User: The target is a type IV pilin protein from an unclassified Acinetobacter, and the sequence shown may be only one domain of it. The binder is a 77-residue minibinder. These are the two starting sequences.
Target: MKKSQLRAAQNDLVALSLVFENYYQRNLSYPNVDYADTNALIASTAFPQWSPSKKEIFEFSSAKVNAGKGYELLATAKSSSNLNGCILKITNTNTRTATTSCEGKTSW
Starting binder: NDIDEFLRIVRRIRNPARKQRLDRLLILLASALQQLEQDDDDDDDDDDDAAQQRQQRQQQRNQIQQQMRFLIRQAQQ

The predicted pose of the binder on its target:
């Protein structure tokens, strides 16, 4: 169960990274704002086609890096989940990290 | 297929920075699609959620394909 939840969140992060790369192709910059949670990402007109596959386990967010020259995307396990403390991250340089609460792996 | 069309377009791009970014996107696309195919092969455990997980992966695949088609259109401009 945890393995499939992690894989689903990892796939959601990759889909989100592709949305950010499409934004870059249109605007020659990544979004120069932070999106604090999943609802902010879904509500953004910049990302009309992305949504997470399952909202109950992970909360998604994004942070700008270098004034829109980069990004970090996070999937943070909700405190009520059995993955509490797990944070998955992907960056614009394809660095993929995880906290130890993500079944002890530090990358993905 | 869409990946082959993307490769063909990227090969015509002369701007090195744009080409490098699109090459990295191709690696991400291929890895994402390969992972989804591997997850399909692994999902026939005893879990009642297997059908829902397959539908979820199909939705993720569709999102990736839509992003790929958008990139193809942008690259052709």
Which part of the target does the binder sit on?

Advisor: Pilins are the subunits of type IV pili, the thin surface fibres many bacteria use to attach and move. The modelled site runs along one long target helix, from S4 to R26, where greasy residues such as L18 and V19 alternate with polar or charged ones such as R7, N11, D12, E21 and N22. Beside it lie a loop from P48 to K54, which includes W50, and the residues N92 and R96. The starting binder covers this with its helices 2 and 3 and the loop between them. No one has measured any of this: the structures are predicted, and every verdict on binding is inferred from them.

User: With respect to the target, is the D48E mutant predicted to improve on the starting design?

Advisor: No, it's predicted to be roughly equal, so the starting design stays the best so far. Binder D48 sits early in helix 3 and has no steady contact with the target, and neither does E48. The substitution keeps the negative charge and only lengthens the side chain, which probably explains the small effect. Elsewhere, binder R24 loses its hydrogen bond to the backbone of target N92.

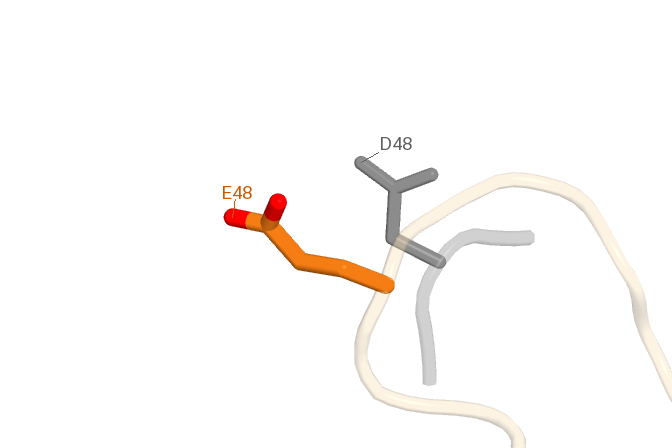
D48E in close-up, with the old side chain in gray and the new one in orange; no target residue (blue) is close enough to be drawn. In every panel, a dashed line is a polar contact in that particular model; only those that persist from model to model count as bonds in the text.

User: If Q63M goes into the binder, is the complex with the target more or less stable?

Advisor: About equally stable, by prediction, and the starting design is kept. Binder Q63, in helix 3, rests against target W50 and hydrogen-bonds to the backbone of S51. M63 keeps the W50 contact but gives up that hydrogen bond, since its side chain is nonpolar. A new contact between binder A32 and target V14 may help to offset the loss.

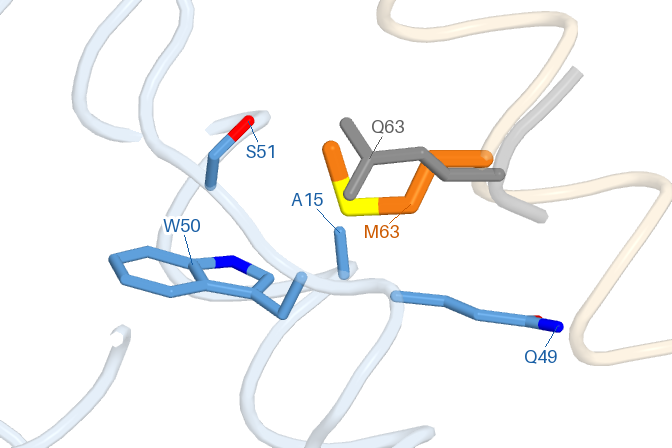
Q63M in close-up, with target residues A15, Q49, W50 and S51.

User: Say we engineer L36F and L71Q into the binder together. Gain, loss, or no real change in binding?

Advisor: A predicted loss, so neither substitution is carried forward. In the starting design, L36 in helix 2 lies against target N11, and L71 in helix 3 lies against target N22. With both changed, the model no longer places the binder with confidence, so there are no new contacts to trust. F36 is bulkier and Q71 is polar, but the pair can't tell us which one does the harm.

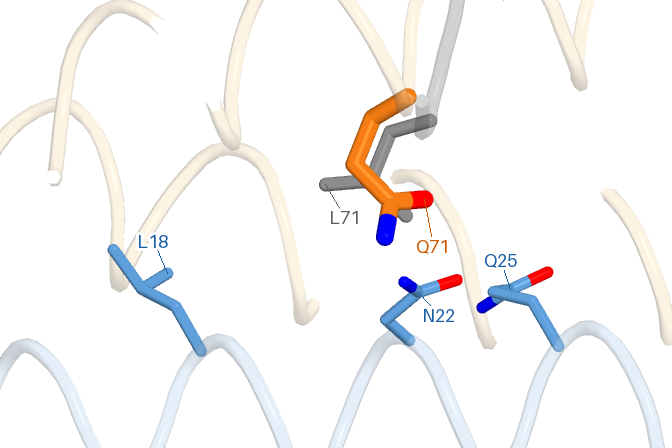
L71Q in close-up, with target residues L18, N22 and Q25.

User: Is binding lost with Q60H?

Advisor: No, it's predicted to be preserved, at about the same level, and the starting design stays in place. Binder Q60, in helix 3, touches target N11 and S53 and hydrogen-bonds to D12, S53 and the backbone of A8. H60 keeps N11 and the hydrogen bond to D12 but drops A8 and S53. Histidine is still polar enough to pair with the aspartate, which may be why little changes. Binder L28 also gains a contact with target E21.

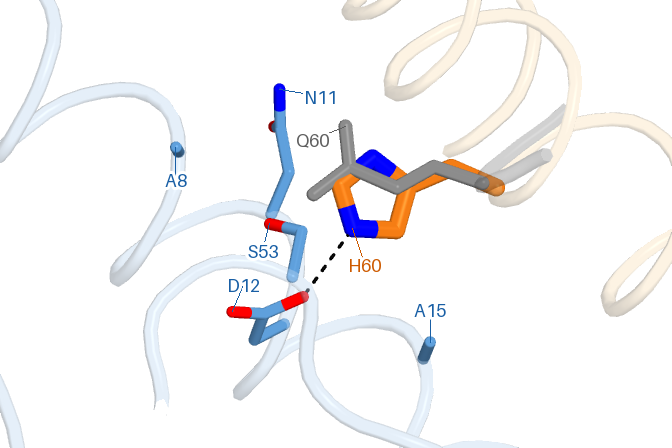
Q60H in close-up, with target residues A8, N11, D12, A15 and S53.

User: Is the Q56D mutant going to bind the target worse?

Advisor: No, better, according to the prediction, and it becomes the best design so far. Binder Q56, in helix 3, simply sits against target S53. D56 keeps that contact and adds a salt bridge with target K54. Opposite charges attract, so this new pairing is the likely reason, even though binder Q60 loses its packing against S53.

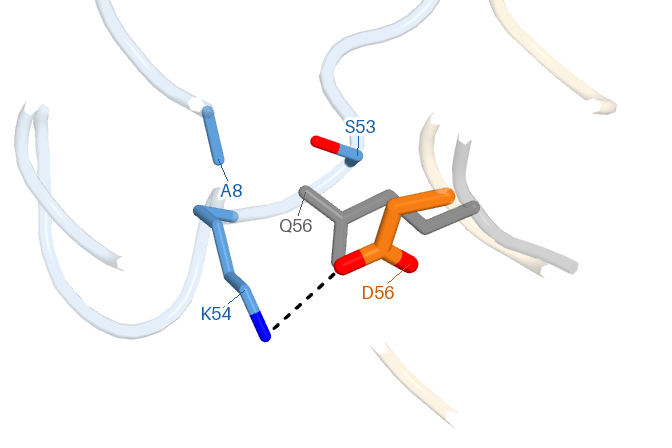
Q56D in close-up, with target residues A8, S53 and K54.

User: Where does the Q67E mutant stand relative to that new best in binding the target?

Advisor: Far behind it, by prediction, so Q67 stays. Binder Q67, in helix 3, lies over target V19 and hydrogen-bonds to N22. With E67 the model loses confidence in where the binder sits, leaving no dependable contacts to read. The substitution adds a negative charge, but the contacts don't show why that should cost so much.

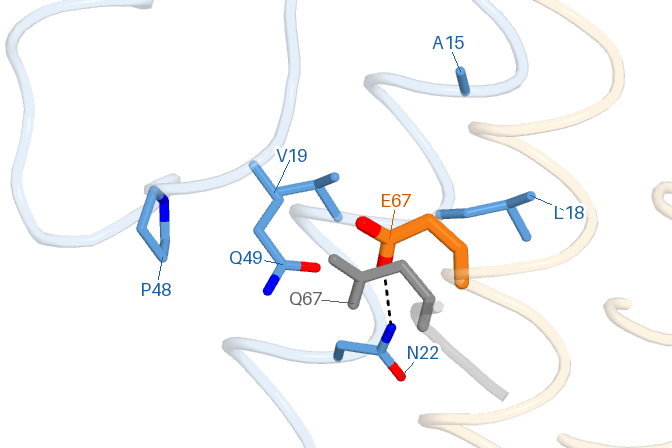
Q67E in close-up, with target residues A15, L18, V19, N22, P48 and Q49.

User: With respect to the target, is the mutant with L22R and Q59S predicted to improve on the best design so far?

Advisor: No, it's predicted to be roughly equal, and the Q56D design remains the best. Binder L22, in helix 2, rests on target Q25, while Q59, in helix 3, only grazes S51 and P52. R22 and S59 have no steady contacts, and the whole pose shifts. Binder L29 leaves target L18 and L36 leaves N11, but binder R18 now packs against Q25 and hydrogen-bonds with it. That exchange may be why the result comes out level.

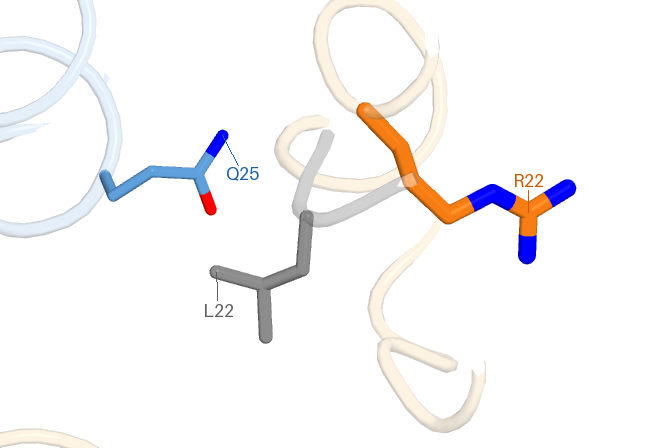
L22R in close-up, with target residue Q25.

User: If Q67S, F70D and L71V go into the binder, is the complex more or less stable?

Advisor: About equally stable, as modelled, so the best design so far doesn't change. All three positions are in helix 3 and face the target around N22. S67 makes only slight contact with V19 and N22, where Q67 had a hydrogen bond to N22. D70 grazes N22 and Q49, where F70 had covered N22 and R26. V71 still rests on N22 but leaves Q25. These contacts look weaker, and they don't explain why the prediction holds level.

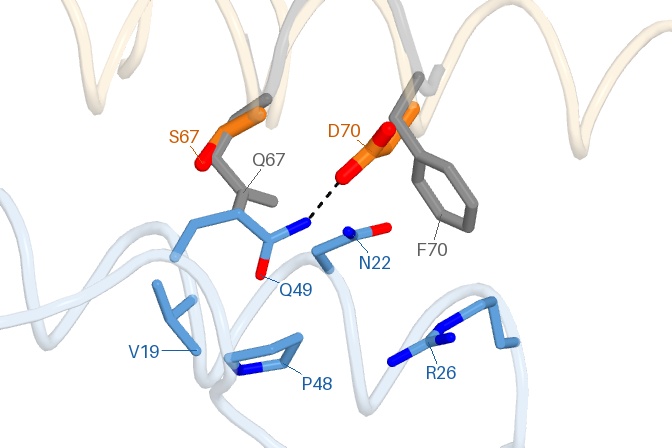
Q67S and F70D in close-up, with target residues V19, N22, R26, P48 and Q49.

User: Say we engineer D47P and Q60H into the binder. Gain, loss, or no real change in binding?

Advisor: A predicted gain, and both substitutions are carried forward in a new best design. Binder D47, early in helix 3, has no steady target contact, and neither does P47. H60 now lies against target A8, N11 and D12 and keeps hydrogen bonds to D12 and S53. Nearby, binder Q59 gains a hydrogen bond to the backbone of S51. Q60H alone was level in the starting design, so P47 may help by stiffening the backbone, but the pair doesn't isolate either effect.

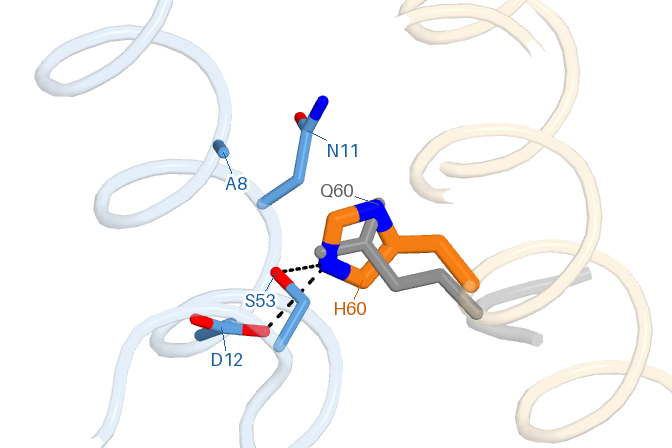
Q60H in close-up, with target residues A8, N11, D12 and S53.

User: Is binding lost with L71T?

Advisor: No, it's gained, by prediction, and T71 joins the best design so far. Binder L71 had only packed against target N22, whereas T71 hydrogen-bonds to it. A polar side chain probably suits this polar asparagine better than a greasy one, and here the substitution stands alone, so the credit is its own.

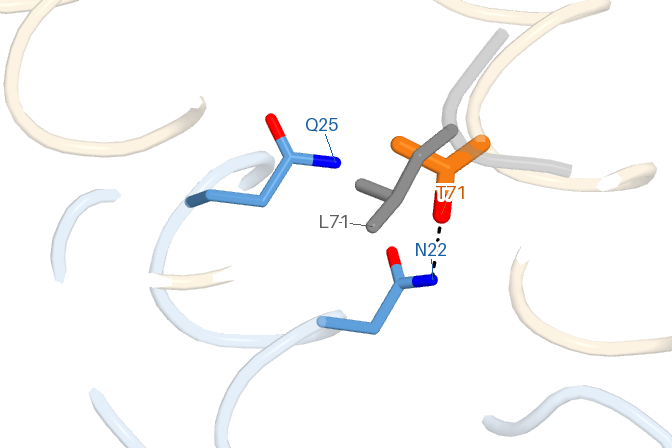
L71T in close-up, with target residues N22 and Q25.

User: Is the F70L mutant going to bind the target worse?

Advisor: No, about equally, the prediction says, so F70 is kept. Binder F70, in helix 3, covers target N22 and R26. L70, which is smaller and has no aromatic ring, only brushes N22 and P48. Two new hydrogen bonds may compensate: binder R24 to the backbone of target N92, and binder Q74 to N22.

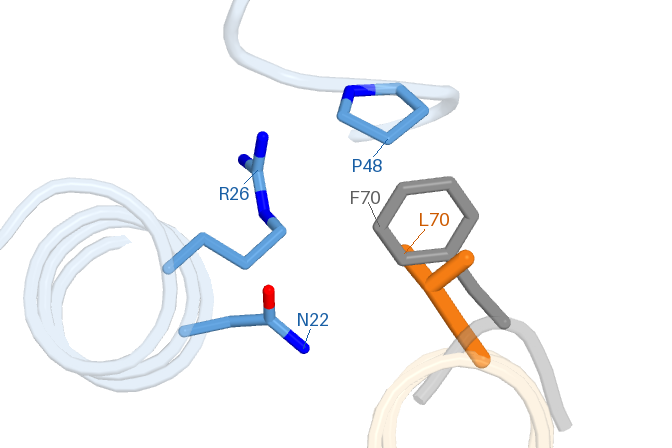
F70L in close-up, with target residues N22, R26 and P48.

User: Where does the mutant with L25I and Q53E stand relative to the best design so far?

Advisor: Far behind it, by prediction, and both substitutions are dropped. Binder I25, in helix 2, touches the same target residues as L25 did: E21, N22 and Q25. Binder Q53, in helix 3, packs against target S4 and hydrogen-bonds to R7; E53 keeps S4 but loses R7. That is surprising, since a glutamate could in principle pair with an arginine. Binder D49 also loses its hydrogen bond to S4. These changes don't account for so large a drop, and the two substitutions can't be separated.

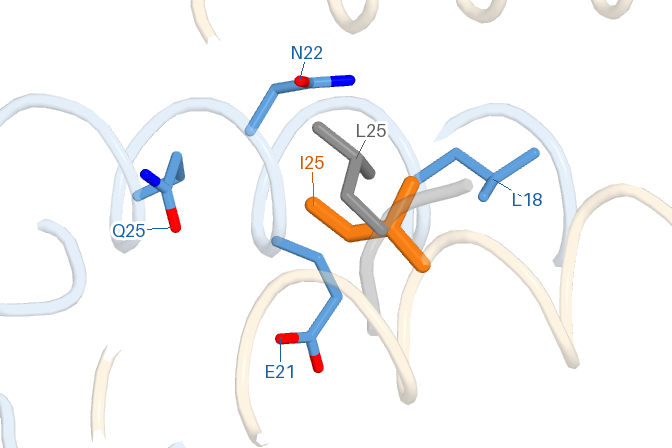
L25I in close-up, with target residues L18, E21, N22 and Q25.

User: With respect to the target, is the mutant with Q67E and F70Y predicted to improve on the best design so far?

Advisor: No, roughly equal again in the prediction, so Q67 and F70 remain. E67 still lies against target V19 and hydrogen-bonds to N22, and Y70 holds the same N22 and R26 as F70, probably because it keeps the aromatic ring. Q67E alone did far worse in an earlier design. Whether Y70 or the substitutions made since then soften it here is unclear.

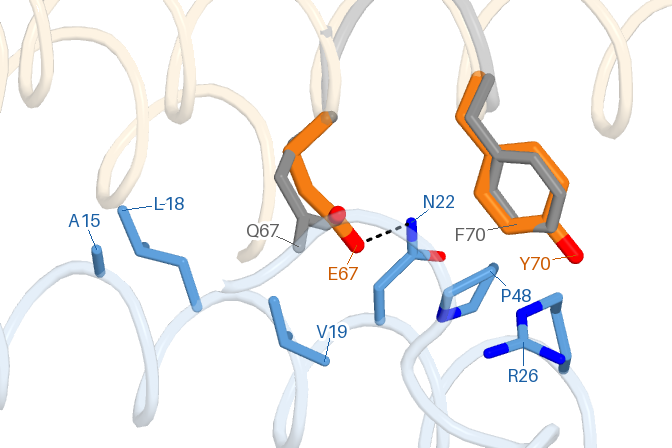
Q67E and F70Y in close-up, with target residues A15, L18, V19, N22, R26 and P48.

User: If L36I goes into the binder, is the complex more or less stable?

Advisor: About equally stable, by prediction, and L36 stays. I36, in helix 2, touches target N11 more lightly than L36 did. The two side chains are alike in size and greasiness, which fits the small effect. Binder Q35 also gains a hydrogen bond to target R96, while binder I64 moves from L18 to A15.

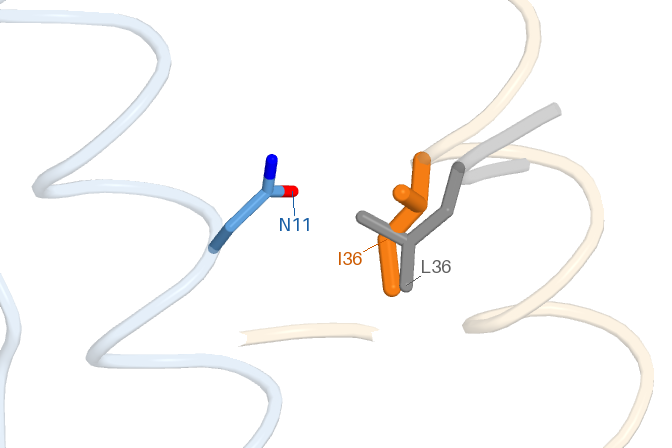
L36I in close-up, with target residue N11.

User: Say we engineer V10I, Q63M and T71A into the binder. Gain, loss, or no real change in binding?

Advisor: A predicted gain, and all three go into a new best design. Binder position 10, in helix 1, has no steady target contact before or after. M63 gives up a hydrogen bond to the backbone of target S51 and rests against A15 and W50, where its greasy side chain should fit well. A71 only grazes N22, losing T71's hydrogen bond, but binder Q67 adds a backbone hydrogen bond to N22, and R24 gains one to the backbone of N92. Q63M alone was level in the starting design, so the credit can't be assigned.

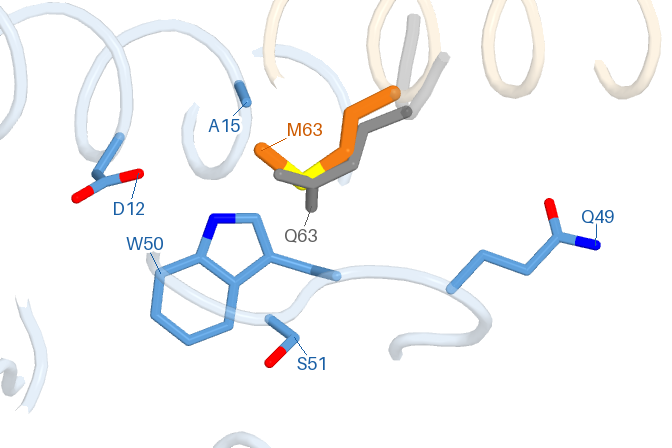
Q63M in close-up, with target residues D12, A15, Q49, W50 and S51.

User: Is binding lost with R24N, D56W and H60Y?

Advisor: Yes, binding is predicted to decline, and by a large margin, so none of the three is kept. Binder R24, in helix 2, had a salt bridge with target E21 and a hydrogen bond to the backbone of N92; N24 has no steady contact. W56 packs against A8, S53 and K54 but loses D56's salt bridge with K54. Y60 touches N11 and A15 but loses the hydrogen bonds to D12 and S53. Losing two charge pairs at once is a likely cause, though the shares can't be divided.

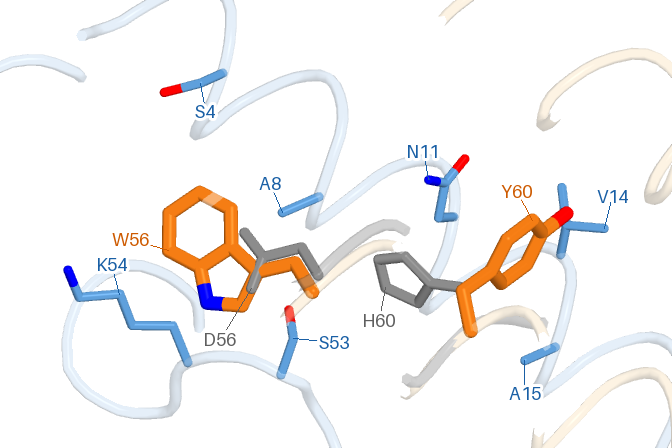
H60Y and D56W in close-up, with target residues S4, A8, N11, V14, A15, S53 and K54.

User: Which design ends up best?

Advisor: The one that gained V10I, Q63M and T71A. Relative to the start it carries V10I, D47P, Q56D, Q60H, Q63M and L71A, and it is predicted to bind far better than the starting design.
Final binder: NDIDEFLRIIRRIRNPARKQRLDRLLILLASALQQLEQDDDDDDDDPDDAAQQRQDRQQHRNMIQQQMRFAIRQAQQ

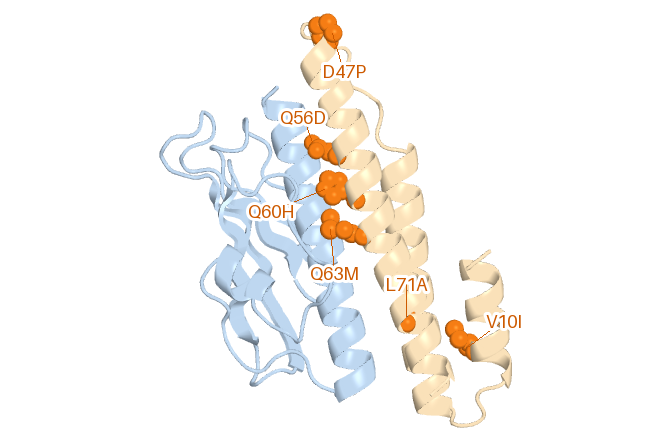
The whole final complex, with the target in pale blue, the binder in pale orange, and the side chains that differ from the start as orange spheres.

User: So what does this target want from a binder?

Advisor: The predictions favor charge pairing at the edges of the site. An acid at binder position 56 suits target K54, and that gain came from a single substitution. An arginine at 24 can pair with E21 and reach N92; its loss was part of a steep decline, though never tested alone.

Along helix 3, position 60 wants a polar side chain that can hydrogen-bond to D12 and S53. Histidine does this in the final design, but was level when tried alone. Position 63 accepts a greasy methionine against A15 and W50, also level alone and part of a later gain. Position 71 favors something small near N22: threonine improved on leucine by itself, and alanine came in with a successful group.

Glutamine at 67 is the safer choice beside V19 and N22, since glutamate was costly alone yet tolerated with Y70 in a later design. Position 70 is forgiving.

In helix 2, the leucines at 22, 25, 29 and 36 supply greasy contact with the target helix. Isoleucine is tolerated at 36, while F36 and I25 appeared only in losing pairs, so they call for caution rather than a ban. Above all, avoid giving up the charged and hydrogen-bonding partners at 24, 56 and 60 together, even for larger aromatic side chains.